Minibinder on a Campylobacterales glyoxalase-family domain: what each swap did at the interface

The target is a glyoxalase/fosfomycin resistance/dioxygenase domain-containing protein from Campylobacterales, and the sequence used may be only one domain of it. The binder is a 67-residue minibinder with three helices. All the structures and binding effects below are computed, not measured, and could be wrong.

Target sequence: MKAITLNLAVKDIKETIKYYKENFDFEVQMLVDESKTIFDTQIKEELNYVWAMIHKDNVSLMLQSIESLKEDVGEFFQNLGASLTMYIEVENVDELYLKIKDKVTIYKEIETTWYGQKEFYIKDINGYILGFTSKNS

Starting design: SPDSRLAEAMLPFMRRSYRRASPDVLARLEALRAELEAFRRGESSDLTVEELFERFQAVMREVYRRQ

Backbone model:
Amino acid sequence: MKAITLNLAVKDIKETIKYYKENFDFEVQMLVDESKTIFDTQIKEELNYVWAMIHKDNVSLMLQSIESLKEDVGEFFQNLGASLTMYIEVENVDELYLKIKDKVTIYKEIETTWYGQKEFYIKDINGYILGFTSKNS
Amino acid sequence: SPDSRLAEAMLPFMRRSYRRASPDVLARLEALRAELEAFRRGESSDLTVEELFERFQAVMREVYRRQ
């Protein structure tokens, strides 16, 4: 087993990219349009995209429109979101929390857990739960 | 690097296209995949990421172009 990359079903590729850039500083690696014949590295507002790959540092995610993912893999879900959380290590969880806490939907406020991790959780615009932590000081 | 990130994105999308490719297009996909993997490993190559991206786009147009 060499790698794992999540592929998130999303309502709108462009909106999701803008959300992840604004709040978490993700950048686009590649975009694919609905014909699957146009490949971009920056959003063109006149195009409809069905797939994207985005990254921040060493973290990469794939995004796929609901209809495109259903065509590829079938209807395996009824609602967006998942019965999983993403647990993301960042350089400084306190700084990230202060930066974004008023811009996002906080799912769980920042706290130090019983297992000694300082963390908080958000719910993204598609219903996915992202947890953030940093190395204990 | 931006070049490394673009190469990283081409591979997973290309892998999803194998089921759709005809045998001769599949051979081109496999050749392109091997060159992309070598590029990512930092092996000596005369090809730039731009040249690899042009080949990728051409092959994808054949896979998905239909009429």

In the starting model, helix 1 does much of the work. Its F13 sits among the target's M30, V32, K36, F39 and W51, with L6 on M30 and T41 and A9 on Q29, M30 and M53. Around that greasy strip are polar contacts: R5 reaches Q29, H55 and D57, E8 hydrogen-bonds to Q29, and R16 pairs with D72 and hydrogen-bonds to Q64. Helix 3 covers the neighbouring edge, where F53, F56, Q57 and M60 gather around the target's F39, while R61 and Y64 lie on the T37 and K36 loop. Helix 2 makes no direct contact. Each candidate below was built on the current lead, meaning the best design up to that point.

Candidate 1. R5→Q + A9→S + F13→L, all on helix 1. In the starting design, R5 made a backbone hydrogen bond to Q29, packed on Q29 and H55, and used its side chain to hydrogen-bond to the backbone of D57. A9 and F13 filled the greasy strip described above. The combination is predicted to be strongly deleterious. The model could not place this binder with confidence, so there are no new contacts to read. One plausible factor is that leucine is smaller than phenylalanine and lacks its ring, but the three swaps were not separated. The starting design stayed the current lead.

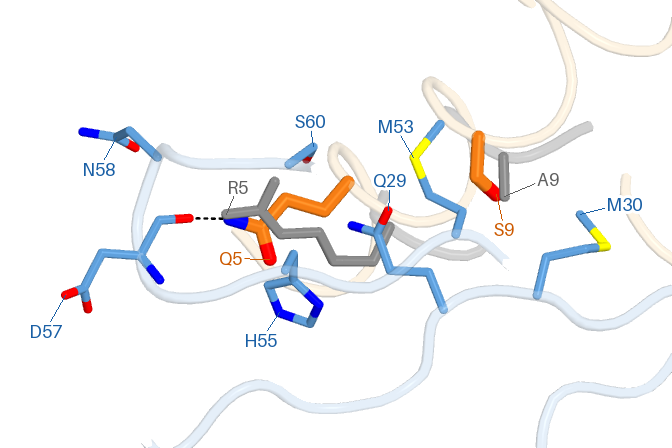
Close-up of R5→Q and A9→S, with the old side chains in gray, the new ones in orange and target residues including Q29, M30, M53 and H55 in blue. Throughout, dashed lines are the polar contacts of just the one model drawn; the description keeps to bonds found in a majority of the models.

Candidate 2. R5→N + P12→A + R16→Q, also on helix 1. R5 had the contacts just listed, P12 only brushed the target's M53 and M62, and R16 held a salt bridge with D72 and a hydrogen bond to Q64. Together these swaps are predicted to be beneficial. N5 kept the backbone hydrogen bond to Q29 and the packing on Q29 and H55, and exchanged the bond to D57 for one to H55. A12 settled against W51 and M53, while Q16 kept only light contacts with N7, W51, M62, Q64 and D72. E8 also gained packing on M53 and a hydrogen bond to S60. The new contacts around A12 and E8 may outweigh the lost salt bridge, though no single swap can take the credit. All three were carried forward as the current lead.

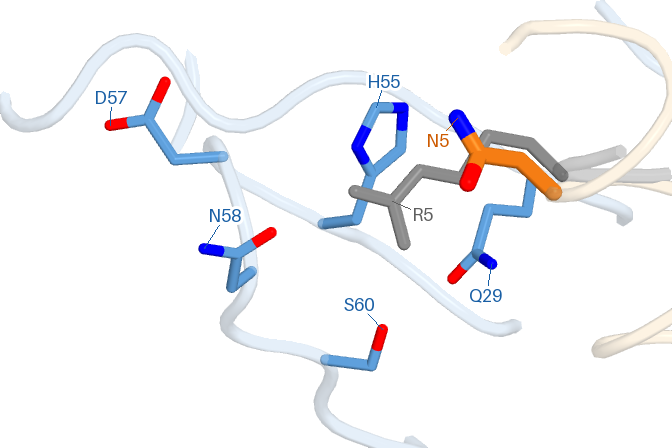
Close-up of R5→N beside the target's Q29, H55, D57, N58 and S60.

Candidate 3. A9→L + R19→D. A9 lay on Q29, M30 and M53, and R19, further along helix 1, formed a salt bridge with D72 in the current lead. The prediction is strongly harmful. L9 kept its neighbours and added W51, but N5 lost its hydrogen bonds to Q29 and H55 and its packing on Q29, and D19 had no steady contact. P2 picked up a backbone hydrogen bond to Q29 and packing on H55, and F53 reached M30. The bulkier leucine may have pushed this end of the helix out of place, although the loss of R19's positive charge could matter too. The current lead did not change.

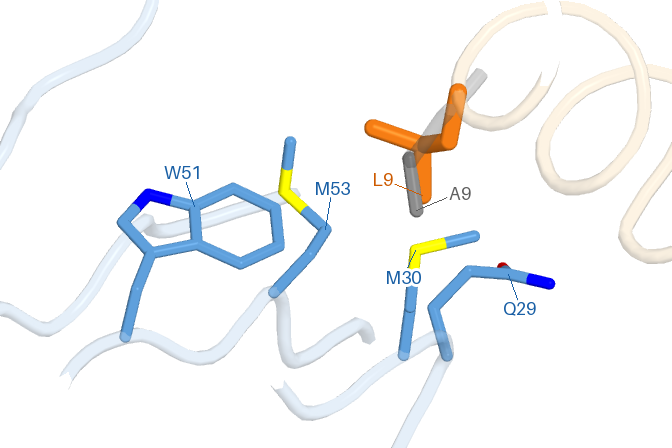
Close-up of A9→L with the target's Q29, M30, W51 and M53.

Candidate 4. P2→R + F13→Y. P2 had no steady contact with the target, while F13 packed on M30, V32, F39 and W51. This pair is predicted to be neutral. Y13 kept all four of F13's contacts and R2 still touched nothing steadily. Elsewhere, Q16 gained packing on M62 and R61 a hydrogen bond to the backbone of T37, while E8 lost its bond to S60 and A12 its packing on W51. Tyrosine probably substitutes well because it keeps the aromatic ring. Neither swap was carried forward.

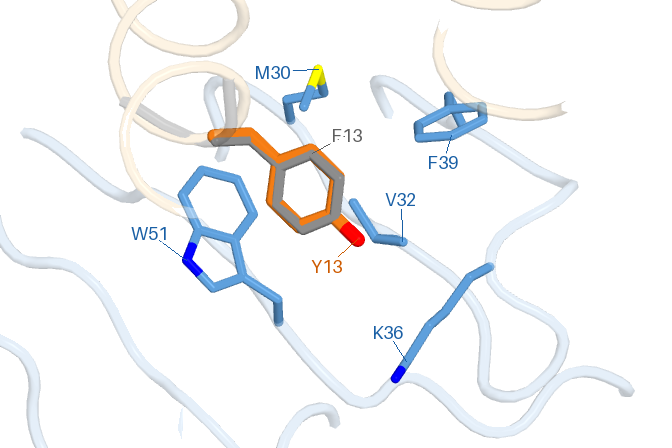
Close-up of F13→Y among the target's M30, V32, K36, F39 and W51.

Candidate 5. R20→K + A31→E + E35→N. R20 is on helix 1, and the other two are on helix 2; none had a steady contact with the target. The set is predicted to be harmless, with no clear gain. K20 now formed a salt bridge with D72 but also sat near K36, which carries the same charge. That attraction and repulsion may roughly cancel. E31 and N35 stayed clear of the target. The current lead was kept.

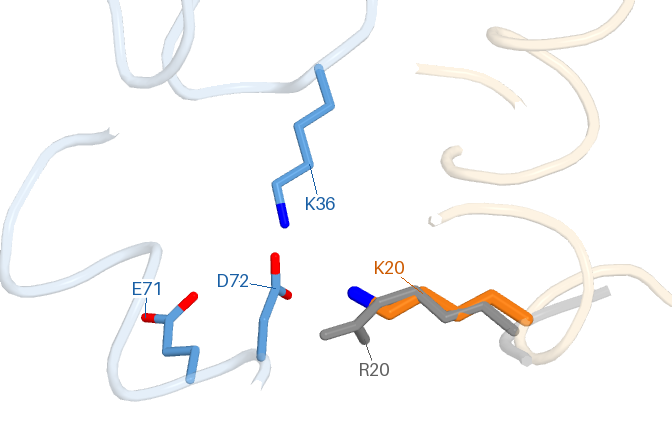
Close-up of R20→K near the target's K36, E71 and D72.

Candidate 6. F13→Y + R28→A. F13 held its place on M30, V32, F39 and W51, and R28, on helix 2, touched nothing steadily. The predicted effect is neutral. Y13 repeated F13's contacts, A28 made none, and R61 gained a hydrogen bond to the backbone of T37. The extra hydroxyl on the ring seems to be tolerated here, which fits candidate 4. The current lead was unchanged.

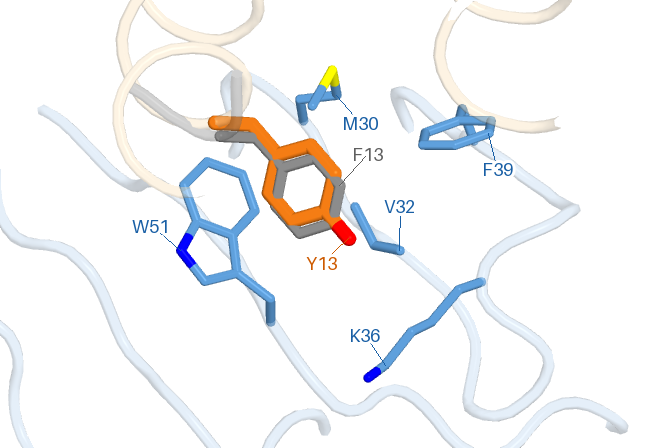
Close-up of F13→Y with the target's M30, V32, K36, F39 and W51.

Candidate 7. F53→Y + Q57→L + Y64→F, all on helix 3. F53 and Q57 both packed on the target's F39, and Y64 lay against K36. The trio is predicted to be strongly deleterious. On paper little was lost: Y53 hydrogen-bonded to the backbone of F39 but no longer packed on its side chain, L57 still covered F39, F64 still lay on K36, and R61 came away from T37. These contacts do not account for so large a drop, and the swaps were not tested apart. The current lead stood.

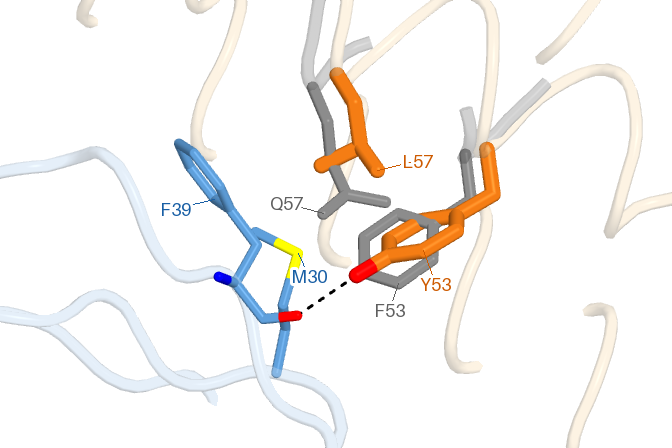
Close-up of F53→Y and Q57→L with the target's M30 and F39.

Candidate 8. F13→Y + R20→K + V49→I. F13 had its usual four aromatic and greasy neighbours, while R20 and V49, the latter on helix 3, had no steady contacts. This one is predicted to be neutral. Y13 matched F13, K20 paired with D72 while sitting near the like-charged K36, and I49 touched nothing steadily. R19 and R61 gained hydrogen bonds to the backbones of D72 and T37. Most of the changes were conservative in size and charge, which may be why so little moved. None was carried forward.

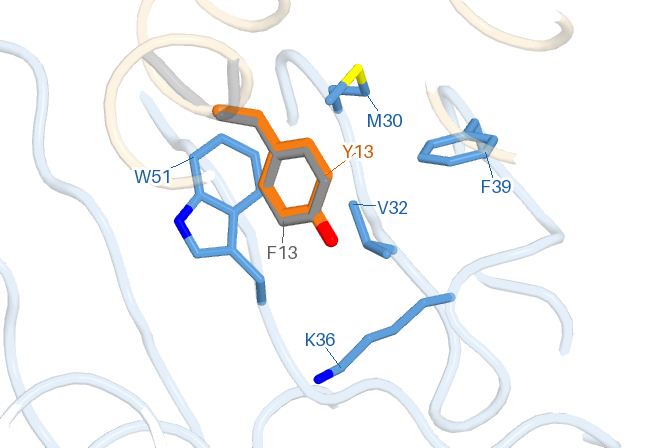
Close-up of F13→Y against the target's M30, V32, K36, F39 and W51.

Candidate 9. Q16→L + F56→M. Q16 made light contacts with N7, W51, M62, Q64 and D72, and F56 on helix 3 packed on M30 and F39. The pair is predicted to be strongly harmful. L16 packed on W51 alone, and M56 kept F39 but let go of M30. M10 and F53 moved onto M30, F53 also touched D40, and E8 lost its bond to S60. Leucine offers nothing polar to N7, Q64 or D72, which may be part of the problem, but the loss of the F56 ring cannot be ruled out. The current lead remained.

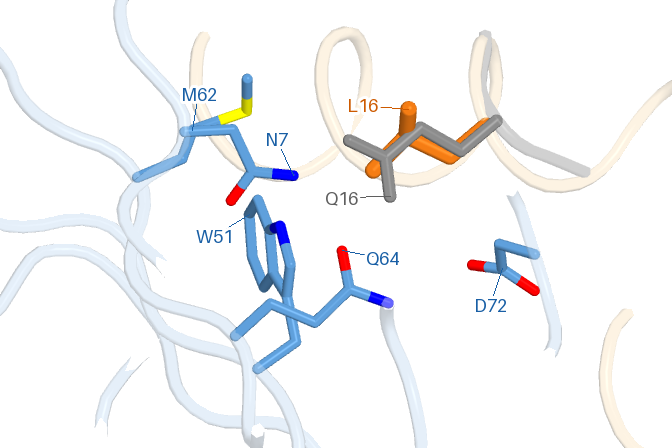
Close-up of Q16→L with the target's N7, W51, M62, Q64 and D72.

Candidate 10. F13→Y + Y64→V. F13 packed on M30, V32, F39 and W51, and Y64, near the end of helix 3, packed on K36. Together they are predicted to be beneficial. Y13 kept F13's contacts, while V64 touched T37 as well as K36. Q16 packed on M62 and R61 bonded to the backbone of T37, at the cost of E8's bond to S60 and R19's salt bridge with D72. Since F13→Y was neutral in three earlier combinations, the smaller valine may be what helped, but it was never tried alone. Both swaps were carried forward into a new current lead.

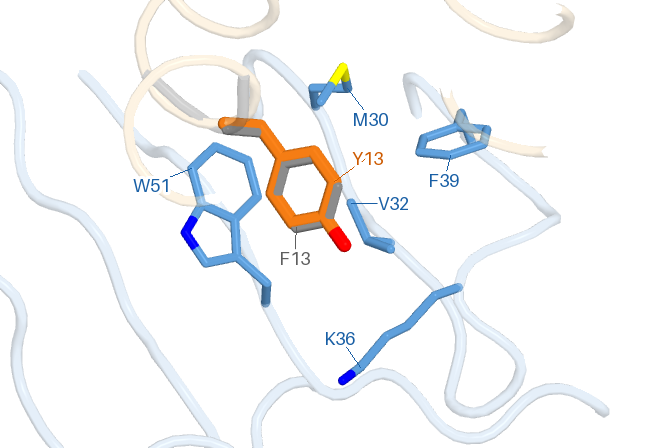
Close-up of F13→Y and the target's M30, V32, K36, F39 and W51.

Candidate 11. L6→K + F56→A + R61→K. L6 packed on M30 and T41, F56 on M30 and F39, and R61 both packed on T37 and hydrogen-bonded to its backbone. The prediction is strongly deleterious. K6 and A56 each lost M30, and K61 kept the packing but not the hydrogen bond. M10 shifted onto M30 and F39 and R19 regained its salt bridge with D72, while N5 lost H55 and E8 lost both Q29 and M53. A charged lysine and a small alanine probably cover the greasy M30 poorly. The current lead was kept.

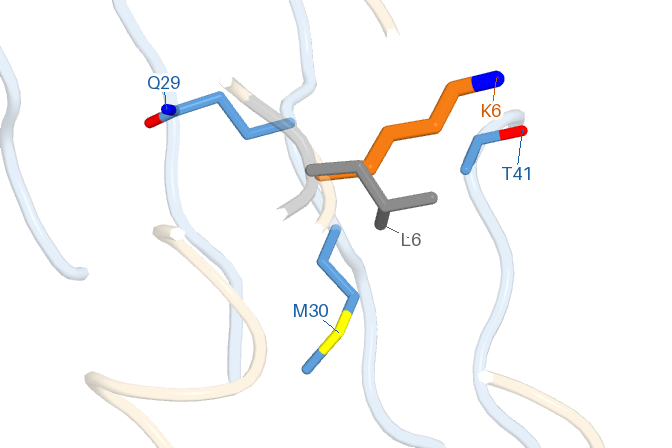
Close-up of L6→K near the target's Q29, M30 and T41.

Candidate 12. E8→L + M60→R. E8 hydrogen-bonded to Q29 and packed on M53, and M60 on helix 3 packed on F39. This pair is predicted to be strongly harmful. L8 stayed on M53 but lost the bond to Q29. R60 kept F39 and added packing on K36 and a hydrogen bond to its backbone, while R20 lost its salt bridge with D72 and R61 its bond to T37. Placing another positive charge beside K36 is a possible cost, but the two swaps were not separated. The current lead did not change.

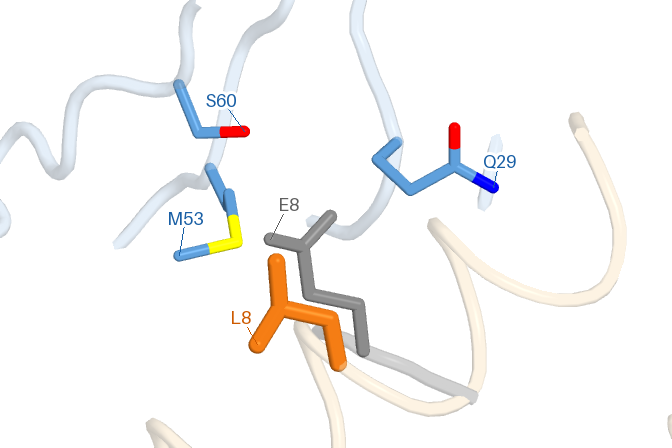
Close-up of E8→L with the target's Q29, M53 and S60.

Candidate 13. M10→Y + R19→L. M10 grazed M30, and R19 now only grazed D72. The outcome is predicted to be strongly deleterious. Y10 packed firmly on M30 and F39, yet F53 lost F39, F56 lost M30 and N5 lost H55; L19 still only grazed D72. The large tyrosine may have taken space that the helix 3 phenylalanines were using. The current lead held.

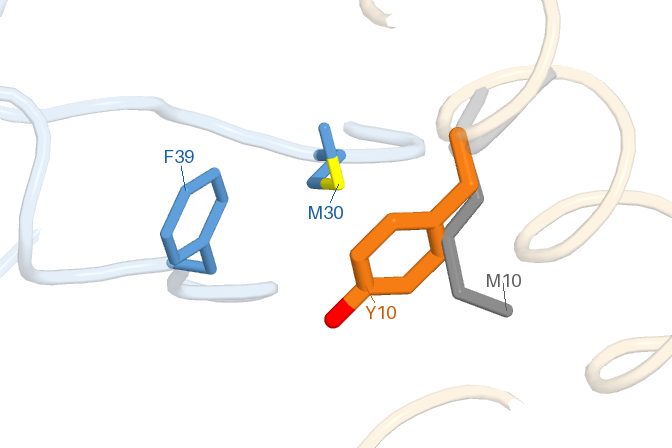
Close-up of M10→Y at the target's M30 and F39.

Candidate 14. Y13→L + R19→F. Y13 packed on M30, V32, F39 and W51, and R19 had its slight contact with D72. The pair is predicted to be strongly harmful. L13 kept M30, F39 and W51 but lost V32, A12 came away from W51, and F19 found no steady contact. Leucine is smaller and has no aromatic ring, so it probably fills this site less well. Neither swap was kept.

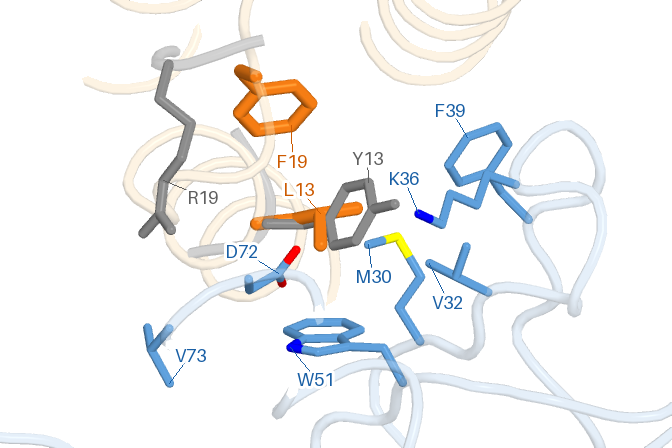
Close-up of Y13→L and R19→F, with target residues including M30, V32, F39, W51 and D72.

Candidate 15. Y13→P + F56→Y + Q57→M. Y13 had the same four neighbours, F56 packed on M30 and F39, and Q57 packed on F39. The trio is predicted to be strongly deleterious. The binder could not be placed reliably, so its contacts cannot be compared. Proline is small, has no aromatic ring and fits awkwardly inside a helix, which is a likely contributor, but the other two swaps may have added to it. The current lead stayed.

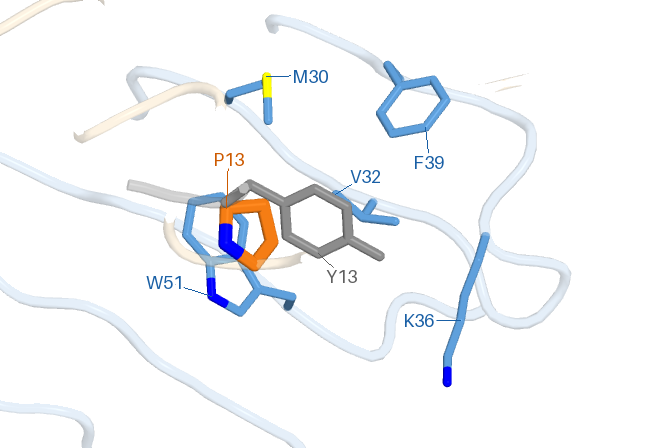
Close-up of Y13→P, laid onto the earlier design's pose, with the target's M30, V32, K36, F39 and W51.

Candidate 16. A9→L + Q16→H. A9 packed on Q29, M30 and M53, while Q16 hydrogen-bonded to W51 and packed on M62. The pair is predicted to be strongly harmful. L9 kept the same neighbours, and H16 gained hydrogen bonds to N7 and Q64 and packing on N7, but lost its bond to W51. N5 lost its hydrogen bonds to Q29 and H55 and its packing on Q29, as it did beside L9 in candidate 3. Leucine's extra bulk is again a reasonable suspect. The current lead was unchanged.

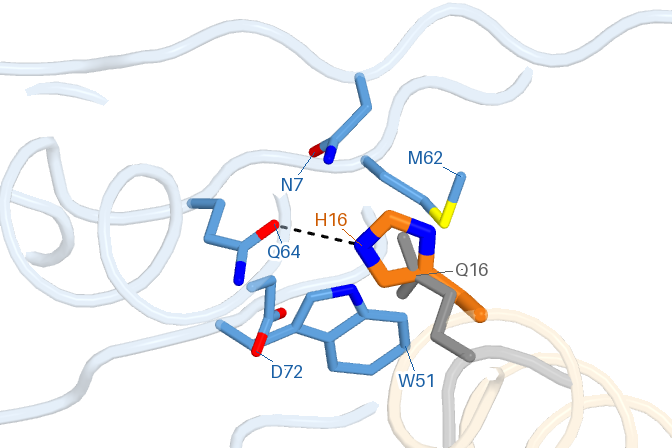
Close-up of Q16→H with the target's N7, W51, M62, Q64 and D72.

The overall best is therefore the lead from candidate 10, which carries R5→N, P12→A, F13→Y, R16→Q and Y64→V. It is predicted to be far better than the starting design.

Final design: SPDSNLAEAMLAYMRQSYRRASPDVLARLEALRAELEAFRRGESSDLTVEELFERFQAVMREVVRRQ

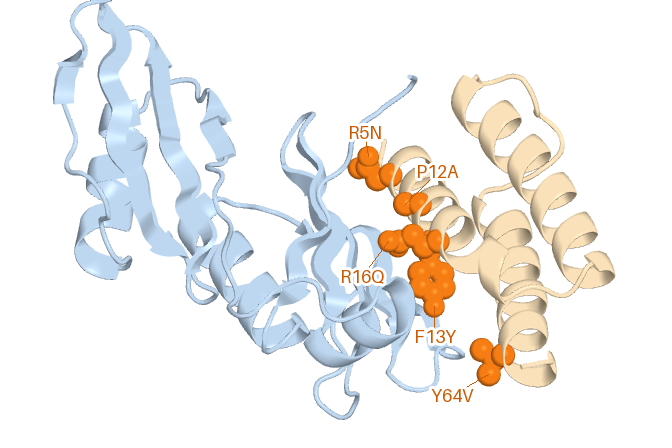
The whole final complex, with the target in pale blue, the binder in pale orange and the side chains that differ from the start as orange spheres.

What does this target want from a binder? The predictions favor an aromatic side chain at position 13, facing M30, V32, F39 and W51. Phenylalanine and tyrosine look interchangeable there, while leucine and proline appeared only in strongly harmful combinations. Next to it, they favor a greasy L6 on M30 and T41, and small alanines at 9 and 12; both candidates with leucine at 9 did badly.

The rim of helix 1 seems to want polar groups: N5 for Q29 and H55, E8 for Q29, and Q16 near W51 and M62. Leucine or histidine at 16 came with large predicted losses. On helix 3, the safest reading is to keep F53, F56, Q57 and M60 around F39, R61 on T37, and a compact valine at 64.

Things to avoid are extra bulk at 9 or 10, charge at 6, and new positive charge at 60 beside K36. Changes at 19 also went badly each time, although R19's own contact with D72 came and went. Most of these warnings come from swaps made together, so they are leads to test one at a time. Lysine at 20 and the changes at 2, 28, 31, 35 and 49, away from steady contacts, looked harmless and offer room for other needs.